# Reshaping a nanobody against a Bacteroidota thioredoxin

The target is a thioredoxin from Bacteroidota, a member of the family of small proteins that reduce disulfides through a pair of cysteines.

Target sequence: MTQVTDSNYKEILSANAVCMFDFSATWCGPCKKLAPIVEEVAKEYEGRAFVGKVDVDDSPEFTDLVGVRNVPTVVFYKNGELQADRLIGASDKSALTAKLNALL

The site lies around that pair, taking in Thr26, Trp27, Cys28 and Pro30. Nearby are the loop residues Val56 and Asp57, a helix carrying Pro60, Thr63 and Asp64, and loops spanning Val68 to Val71 and Ile88 to Ala90.

The binder is a 117-residue nanobody, and both chains are numbered sequentially, without an antibody numbering scheme.

Starting nanobody: QVQLQESGGGLVQAGGSLRLSCAASGSLSPDLPRGWYRQAPGKQRELVAVIGKRAIYIADSVKGRFTISRDNAKNTVYLQMDSLRPEDTAVYYCNAKDLGPRPREYWGQGTQVTVSS

In silico complex, binder last:
Amino acid sequence: MTQVTDSNYKEILSANAVCMFDFSATWCGPCKKLAPIVEEVAKEYEGRAFVGKVDVDDSPEFTDLVGVRNVPTVVFYKNGELQADRLIGASDKSALTAKLNALL
Amino acid sequence: QVQLQESGGGLVQAGGSLRLSCAASGSLSPDLPRGWYRQAPGKQRELVAVIGKRAIYIADSVKGRFTISRDNAKNTVYLQMDSLRPEDTAVYYCNAKDLGPRPREYWGQGTQVTVSS
Repeated sequence: MTQVTDSNYKEILSANAVCMFDFSATWCGPCKKLAPIVEEVAKEYEGRAFVGKVDVDDSPEFTDLVGVRNVPTVVFYKNGELQADRLIGASDKSALTAKLNALL
Repeated sequence: QVQLQESGGGLVQAGGSLRLSCAASGSLSPDLPRGWYRQAPGKQRELVAVIGKRAIYIADSVKGRFTISRDNAKNTVYLQMDSLRPEDTAVYYCNAKDLGPRPREYWGQGTQVTVSS
């Protein structure tokens, strides 16, 4: 699963009509539990949506731009625009896929 | 030697509030992730909240009721506990994790929180 960083997020947004980003931290146990679920979604939506992971401590610019203060947080973009709906805290696969399907 | 000292525990009625403090002594960096765990009798220790450099985690069971914050000048983290319930009764432990090349984990002695009906 792709690491999204301060150096590449602009290119990712410009290249992909629908994006889902998992904002996480290395010290966050629940983030570690969410990660394999996000990986499954990434594989399922390959070619239809970009799915990637952001480390909030390593990518402060993108984290501040999106306004993430709690981890884990999953955010969505469509056509380069940040979507108002986001998932804060624990999420299951059906919550993630429902949000993605609404944007495709 | 690094030491973590909790304070602010006690007995409180349901619906009440407490503020826990965890002061660090020694050379512990204030930027390290700092957290609160709790353990009720007969249960496993569970994570309540963590504060990192840029973000926080709050457990779902206390979301909207508990707030974690820090004062780096005092090298102290706080857990503000509002709308307390009897199920919040536990020993609360503060924790710090040094995630460098030689990782270390630090724990306080714990402070009892008892919430009566």

At the outset, the nanobody's Pro33 (CDR1), Val50 and Ala55 (CDR2) and Leu99 (CDR3) gather around the target's Trp27, while Ile56 pairs backbone to backbone with the target's Arg69 and Val71. All structures and binding outcomes here come from computation, and none has been measured. Each trial mutates the best design so far, called the template, and is judged against it. Mutations always refer to the nanobody.

## Trial 1: p.Gly52Glu/p.Ala55Lys

Two small CDR2 residues become long and charged. Gly52 only grazes the target's Trp27, while Ala55 rests against Trp27 and Val71. The variant is predicted to bind far worse, and no reliable pose emerges. Charges may be hard to accommodate beside these nonpolar groups, though either mutation could be responsible.

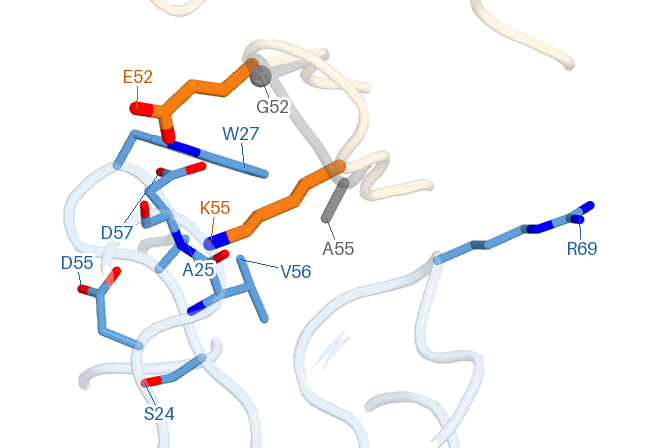
p.Gly52Glu/p.Ala55Lys laid onto the template's pose near target Trp27, Asp57 and Arg69, with old side chains gray, new ones orange and target residues blue. These views use one predicted model apiece and draw its polar contacts as dashes; some don't hold up in repeat predictions, and the text doesn't count them.

## Trial 2: p.Lys53Met/p.Arg54Tyr

In CDR2, Lys53 brushes the target's Asp57 and Arg54 lies against its Pro60. With both replaced, the nanobody is expected to be a weaker binder. Met53 stays peripheral and Tyr54 packs against target Asp57 and Pro60, but the nanobody's Ala55 loses Trp27. Removing positive charge beside an acidic surface may cost more than the ring repays.

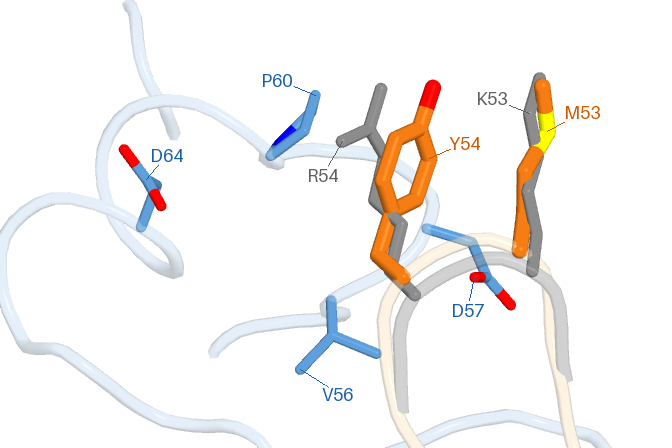
p.Lys53Met/p.Arg54Tyr with target Val56, Asp57, Pro60 and Asp64.

## Trial 3: p.Gly52Ser/p.Tyr57Trp

Gly52, at the edge of the target's Trp27, gains a small side chain, and Tyr57, which sits on the target's Pro30, gains a larger ring. This pair is predicted to bind much worse. Without a trustworthy pose, I can only suggest that the loop needs glycine's flexibility or that tryptophan is too bulky here.

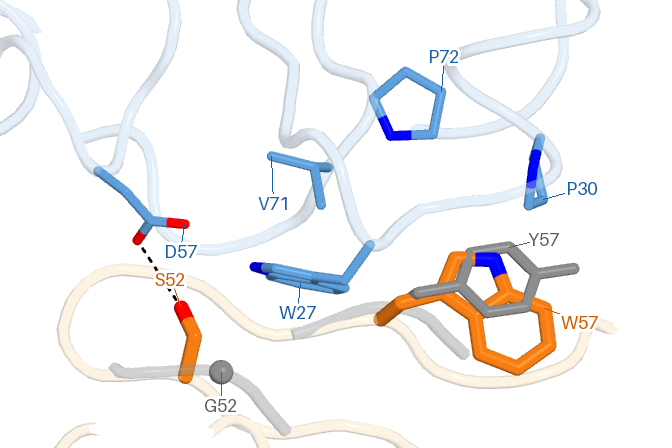
p.Gly52Ser/p.Tyr57Trp near target Trp27, Pro30, Asp57 and Val71.

## Trial 4: p.Lys53Ile/p.Ala55Ser

Isoleucine replaces the lysine that skims target Asp57, and serine replaces the alanine touching target Trp27 and Val71. A far weaker binder is expected, with no dependable placement on the target. A short hydroxyl might lack a partner at 55, or a beta-branched residue at 53 might strain the loop.

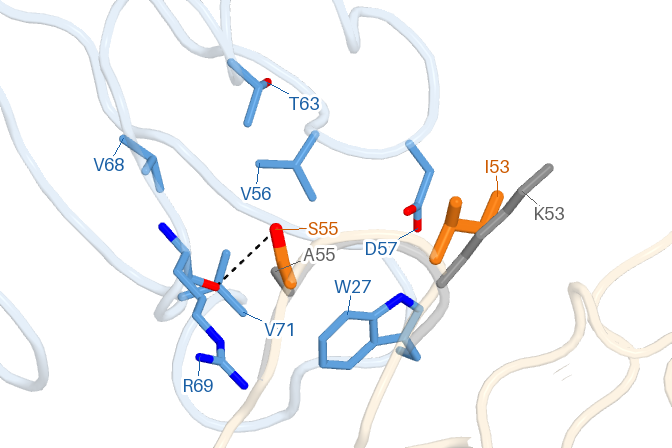
p.Lys53Ile/p.Ala55Ser with target Trp27, Asp57, Arg69 and Val71.

## Trial 5: p.Ala55Gln/p.Tyr57Val

Ala55, against the target's Trp27 and Val71, is lengthened, while Tyr57, on its Pro30, is shortened. The variant is predicted to bind better and becomes the template.

Gln55 keeps the alanine's contacts, reaches the target's Val56 and Arg69, and hydrogen-bonds to the backbone of Val68. Val57 nestles against target Trp27, Cys28 and Pro30. The nanobody's Arg54 leaves Pro60 and gains a backbone hydrogen bond to Arg69. Glutamine plausibly suits its place by combining a stem that packs with a neutral tip that bonds, and valine may let the loop sit closer. Their individual contributions are not separated.

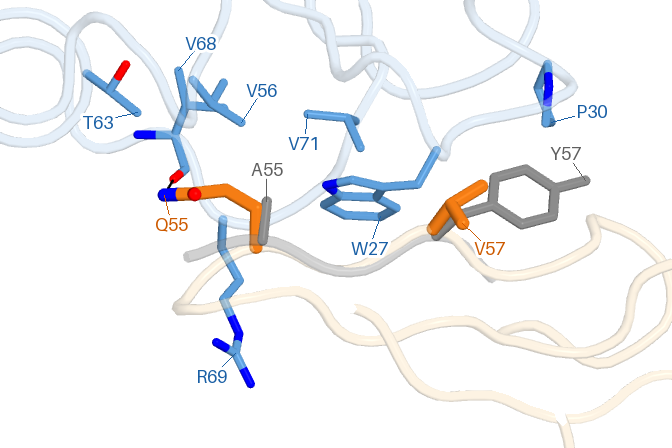
p.Ala55Gln/p.Tyr57Val among target Trp27, Pro30, Val56, Val68, Arg69 and Val71.

## Trial 6: p.Val50Ile/p.Val57Ile

Each CDR2 valine grows by one carbon. Val50 touches the target's Trp27, and Val57 touches Trp27, Cys28 and Pro30. The result is predicted to bind far worse and has no convincing pose. Such a penalty for conservative mutations suggests tight packing at one or both positions.

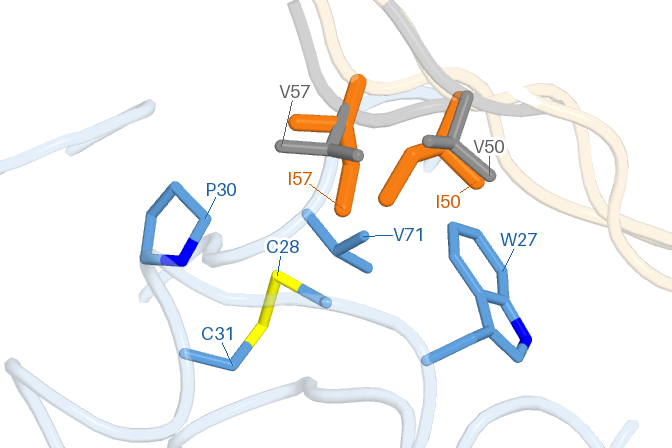
p.Val50Ile/p.Val57Ile laid onto the template's pose beside target Trp27, Cys28 and Pro30.

## Trial 7: p.Ile56Phe/p.Ile58Leu

Ile56 makes the backbone pairing with target Arg69 and Val71 and leans on Asn70, which Ile58, also in CDR2, scarcely reaches. This design is expected to be a stronger binder, so both mutations are carried forward.

Phe56 preserves the pairing and packs against Arg69 as well as Asn70, and the nanobody's Gln55 now reaches the target's Thr63. Leu58 remains marginal. A flat ring is a good partner for arginine's long side chain, which makes Phe56 the likelier contributor, although it is not tested alone.

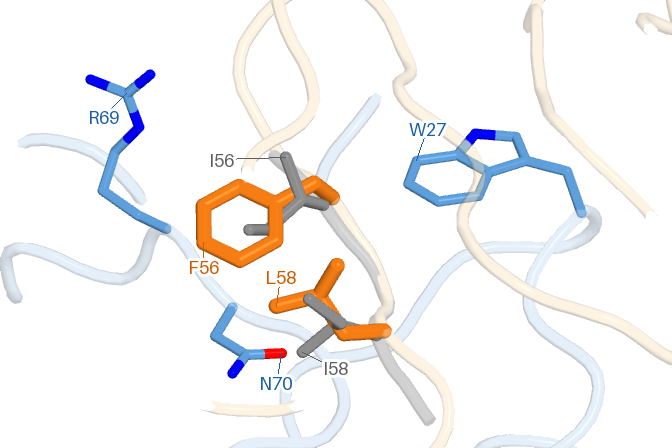
p.Ile56Phe/p.Ile58Leu with target Trp27, Arg69 and Asn70.

## Trial 8: p.Pro33Tyr/p.Gly52Pro

Pro33 in CDR1 packs against the target's Trp27, and Gly52 lies just within reach of the same ring. Replacing them gives a design expected to be a much weaker binder, for which no pose is credible. Tyrosine could crowd the tryptophan, and proline could distort CDR2. Every Gly52 substitution has fared badly, but always alongside another mutation.

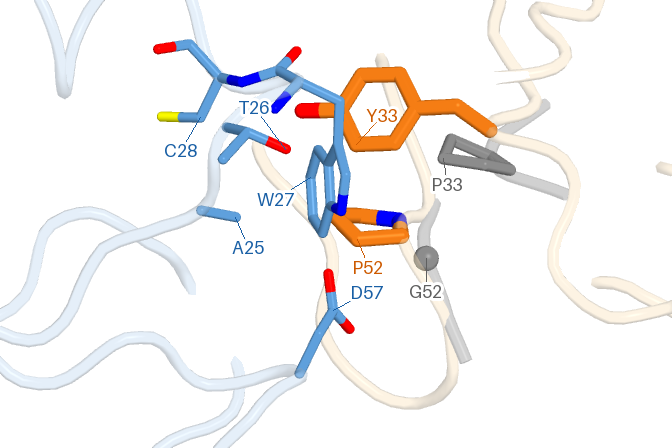
p.Pro33Tyr/p.Gly52Pro laid onto the template's pose near target Thr26, Trp27, Cys28 and Asp57.

## Trial 9: p.Lys53His/p.Arg54Asp

Lys53 still brushes target Asp57. In the current template, Arg54 forms a salt bridge with target Asp64 alongside its backbone hydrogen bond to Arg69. The mutant is predicted to bind far worse. The pose shifts, neither new residue holds a steady contact, and the nanobody's Gln55 loses Thr63. Repulsion between the new aspartate and the target's Asp64 is a reasonable explanation.

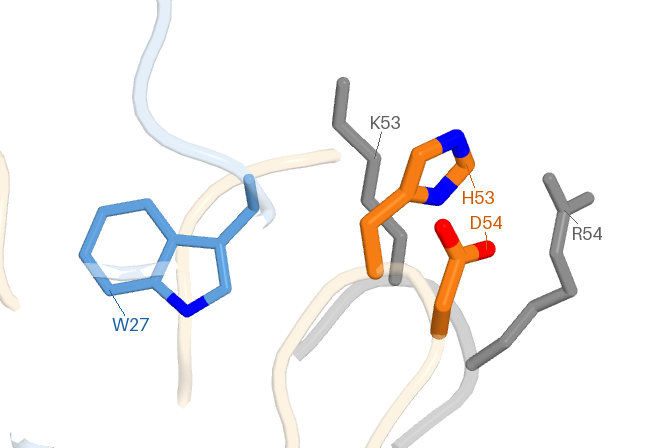
p.Lys53His/p.Arg54Asp, with the old binder laid onto the new pose and target Trp27 drawn.

## Trial 10: p.Phe56His/p.Val57Ile

Phe56, which covers target Arg69 and Asn70, becomes a smaller, more polar ring, and Val57, against target Trp27, Cys28 and Pro30, is enlarged. The prediction is a far weaker binder with no settled pose. Histidine may pack less well on arginine, but Ile57 is also suspect because it is shared with trial 6.

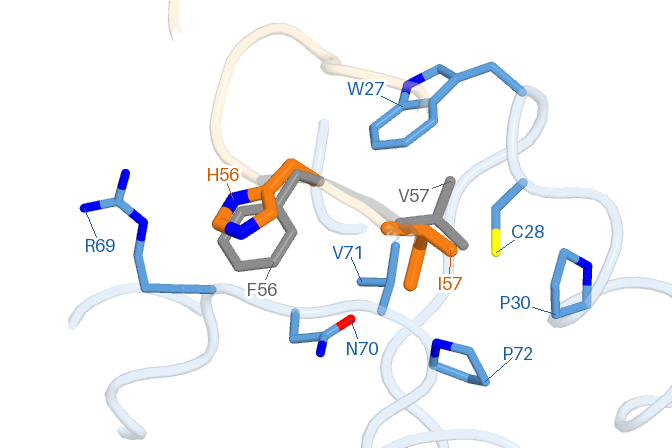
p.Phe56His/p.Val57Ile laid onto the template's pose with target Trp27, Pro30, Arg69 and Asn70.

## Trial 11: p.Phe56Trp/p.Val57Ile

Here the ring over target Arg69 and Asn70 grows, and isoleucine again replaces the valine beside target Trp27, Cys28 and Pro30. The combination is predicted to bind much worse.

Locally it looks sound, since both residues keep their predecessors' contacts and Trp56 adds a hydrogen bond to Asn70. Elsewhere, however, the nanobody's framework residue Leu47 loses its contact with Pro30, Gln55 loses Thr63, and Arg54 comes close to the like-charged Arg69. Extra bulk may be disturbing how the whole nanobody sits, which would fit the poor showing of every Ile57 variant.

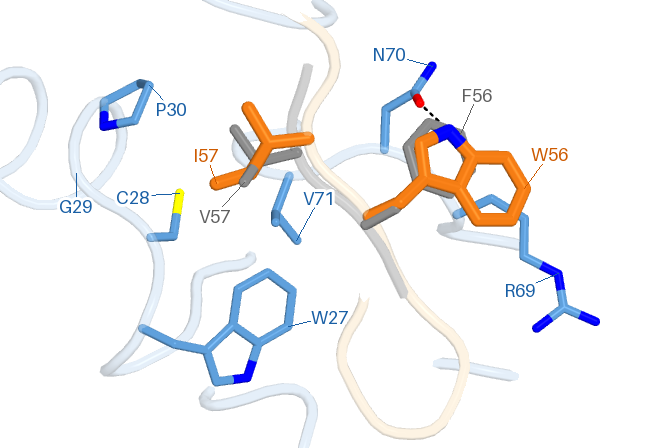
p.Phe56Trp/p.Val57Ile with target Trp27, Cys28, Pro30, Arg69 and Asn70.

## Trial 12: p.Phe56Leu/p.Val57Ala

Both positions now shrink, giving up the ring on target Arg69 and Asn70 and the branched side chain on target Trp27, Cys28 and Pro30. This variant is expected to be a weaker binder. Leu56 retains the backbone pairing and Arg69 but misses Asn70. Ala57 trades valine's contacts for target Val71, and Gln55 slips off Thr63. The smaller side chains probably leave the interface underfilled.

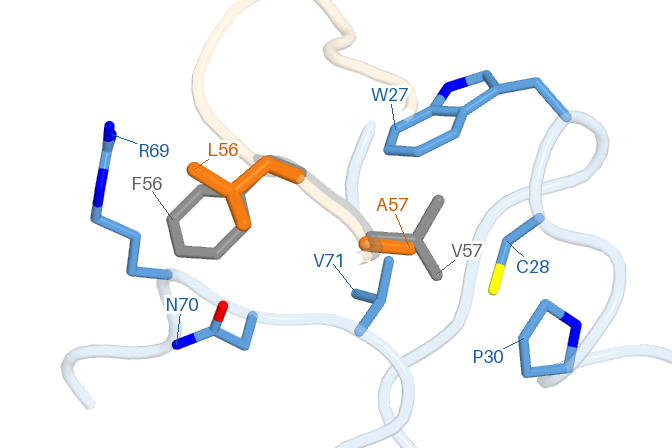
p.Phe56Leu/p.Val57Ala with target Trp27, Pro30, Arg69, Asn70 and Val71.

## Trial 13: p.Lys53Ala/p.Arg54Ile

Nonpolar residues replace Lys53, near target Asp57, and Arg54, which bonds to target Asp64 and Arg69. The nanobody is then predicted to bind far worse. Ala53 is as peripheral as the lysine was, while Ile54 merely packs against Arg69. Losing the salt bridge and the backbone hydrogen bond is the likeliest cause.

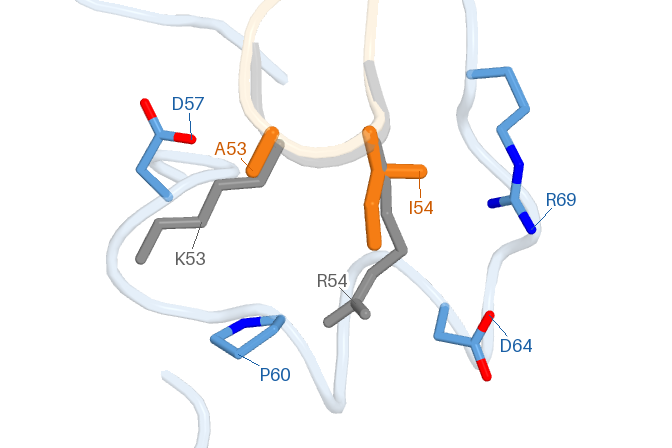
p.Lys53Ala/p.Arg54Ile with target Asp57, Pro60, Asp64 and Arg69.

## Trial 14: p.Lys53Arg/p.Gln55Val

Position 53 keeps its charge beside target Asp57. Valine replaces Gln55, which touches target Trp27, Val56, Thr63, Arg69 and Val71 and bonds to the Val68 backbone. A weaker binder is expected. Arg53 gains nothing, and Val55 keeps most of the packing but loses Thr63 and the hydrogen bond. I infer that glutamine's reach and amide matter beyond simply filling space.

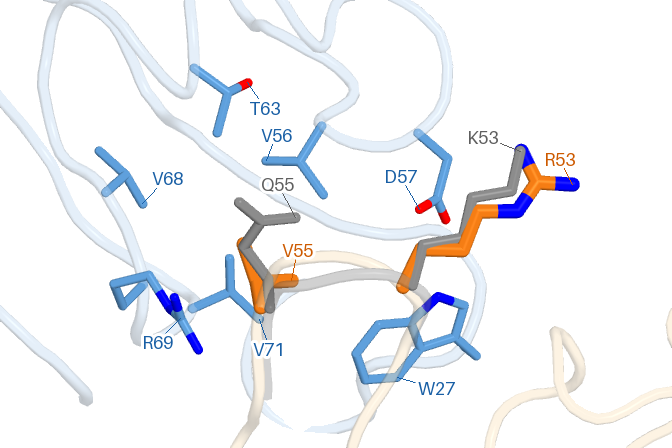
p.Lys53Arg/p.Gln55Val with target Trp27, Asp57, Thr63, Val68 and Val71.

## Trial 15: p.Arg54Phe/p.Lys97Phe

Phenylalanine replaces both Arg54, the partner of target Asp64 and Arg69, and Lys97 in CDR3, which has no stable target contact. The design is predicted to bind much worse. Phe54 keeps the backbone hydrogen bond but cannot form the salt bridge. Phe97 reaches target Trp27, while the nanobody's Leu47 loses Pro30. The missing charge at 54 fits the earlier results there, though Phe97 may also disturb the fit.

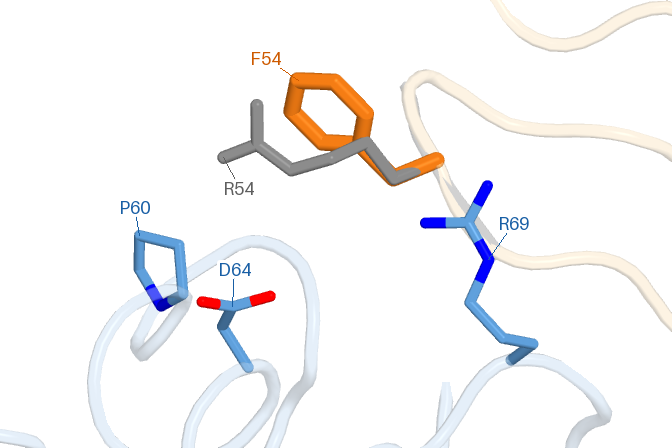
p.Arg54Phe with target Pro60, Asp64 and Arg69.

## Trial 16: p.Ile51Asn/p.Phe56Val

Ile51 in CDR2 lightly touches target Trp27, and Phe56 spans target Arg69 and Asn70. With asparagine and valine in their places, the nanobody is predicted to bind worse. Asn51 makes no lasting contact. Val56 of the nanobody keeps the backbone pairing and Asn70 but no longer packs on Arg69, and Gln55 loses Thr63. This resembles trial 7 in reverse, although a polar residue at 51 could also unsettle the loop.

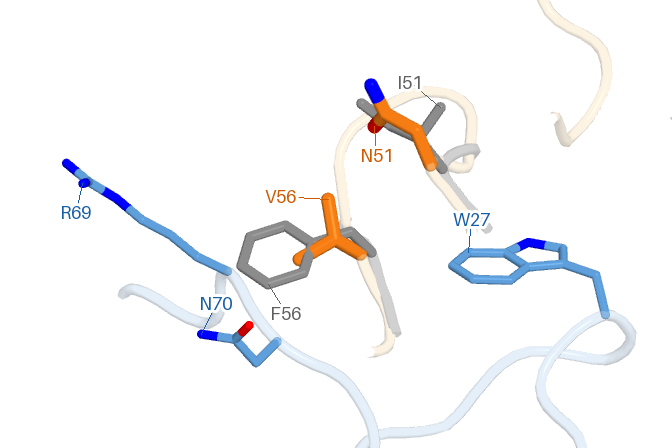
p.Ile51Asn/p.Phe56Val with target Trp27, Arg69 and Asn70.

## The final design

The best design overall is the template from trial 7, carrying p.Ala55Gln/p.Ile56Phe/p.Tyr57Val/p.Ile58Leu. It is predicted to bind far better than the starting nanobody, and its interface is modelled with confidence.

Final nanobody: QVQLQESGGGLVQAGGSLRLSCAASGSLSPDLPRGWYRQAPGKQRELVAVIGKRQFVLADSVKGRFTISRDNAKNTVYLQMDSLRPEDTAVYYCNAKDLGPRPREYWGQGTQVTVSS

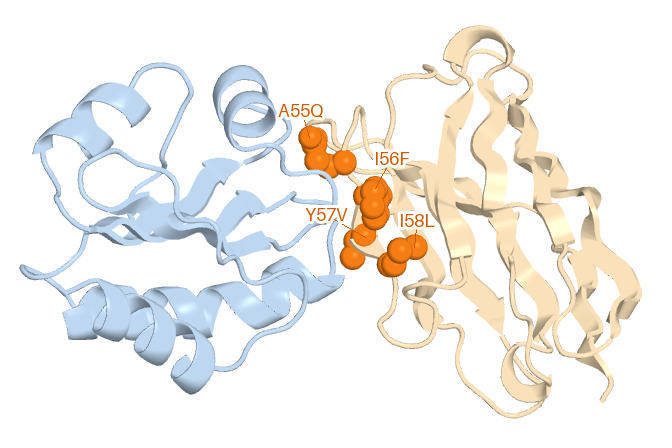
The whole final complex, with the target pale blue, the nanobody pale orange and side chains that differ from the start shown as orange spheres.

## What this target wants from a binder

The predictions favor an interface carried by nanobody positions 54 to 57. At 54 they favor arginine, able to reach the target's Asp64. Position 55 suits a long, neutral glutamine that packs beside target Trp27 and bonds to the Val68 backbone. At 56, phenylalanine covers target Arg69 and Asn70 while the main chain pairs with Arg69 and Val71. Position 57 suits valine, fitted against target Trp27, Cys28 and Pro30. In support, the nanobody's Pro33, Val50 and Leu99 surround Trp27, and Leu47 rests on Pro30.

The predictions argue against removing or reversing the charge at 54, departing from valine's size at 57, and replacing Gly52. Extra contacts on one side chain do not guarantee better predicted binding if others are lost. Because every trial changes two residues, these preferences are inferences, strongest where several variants agree.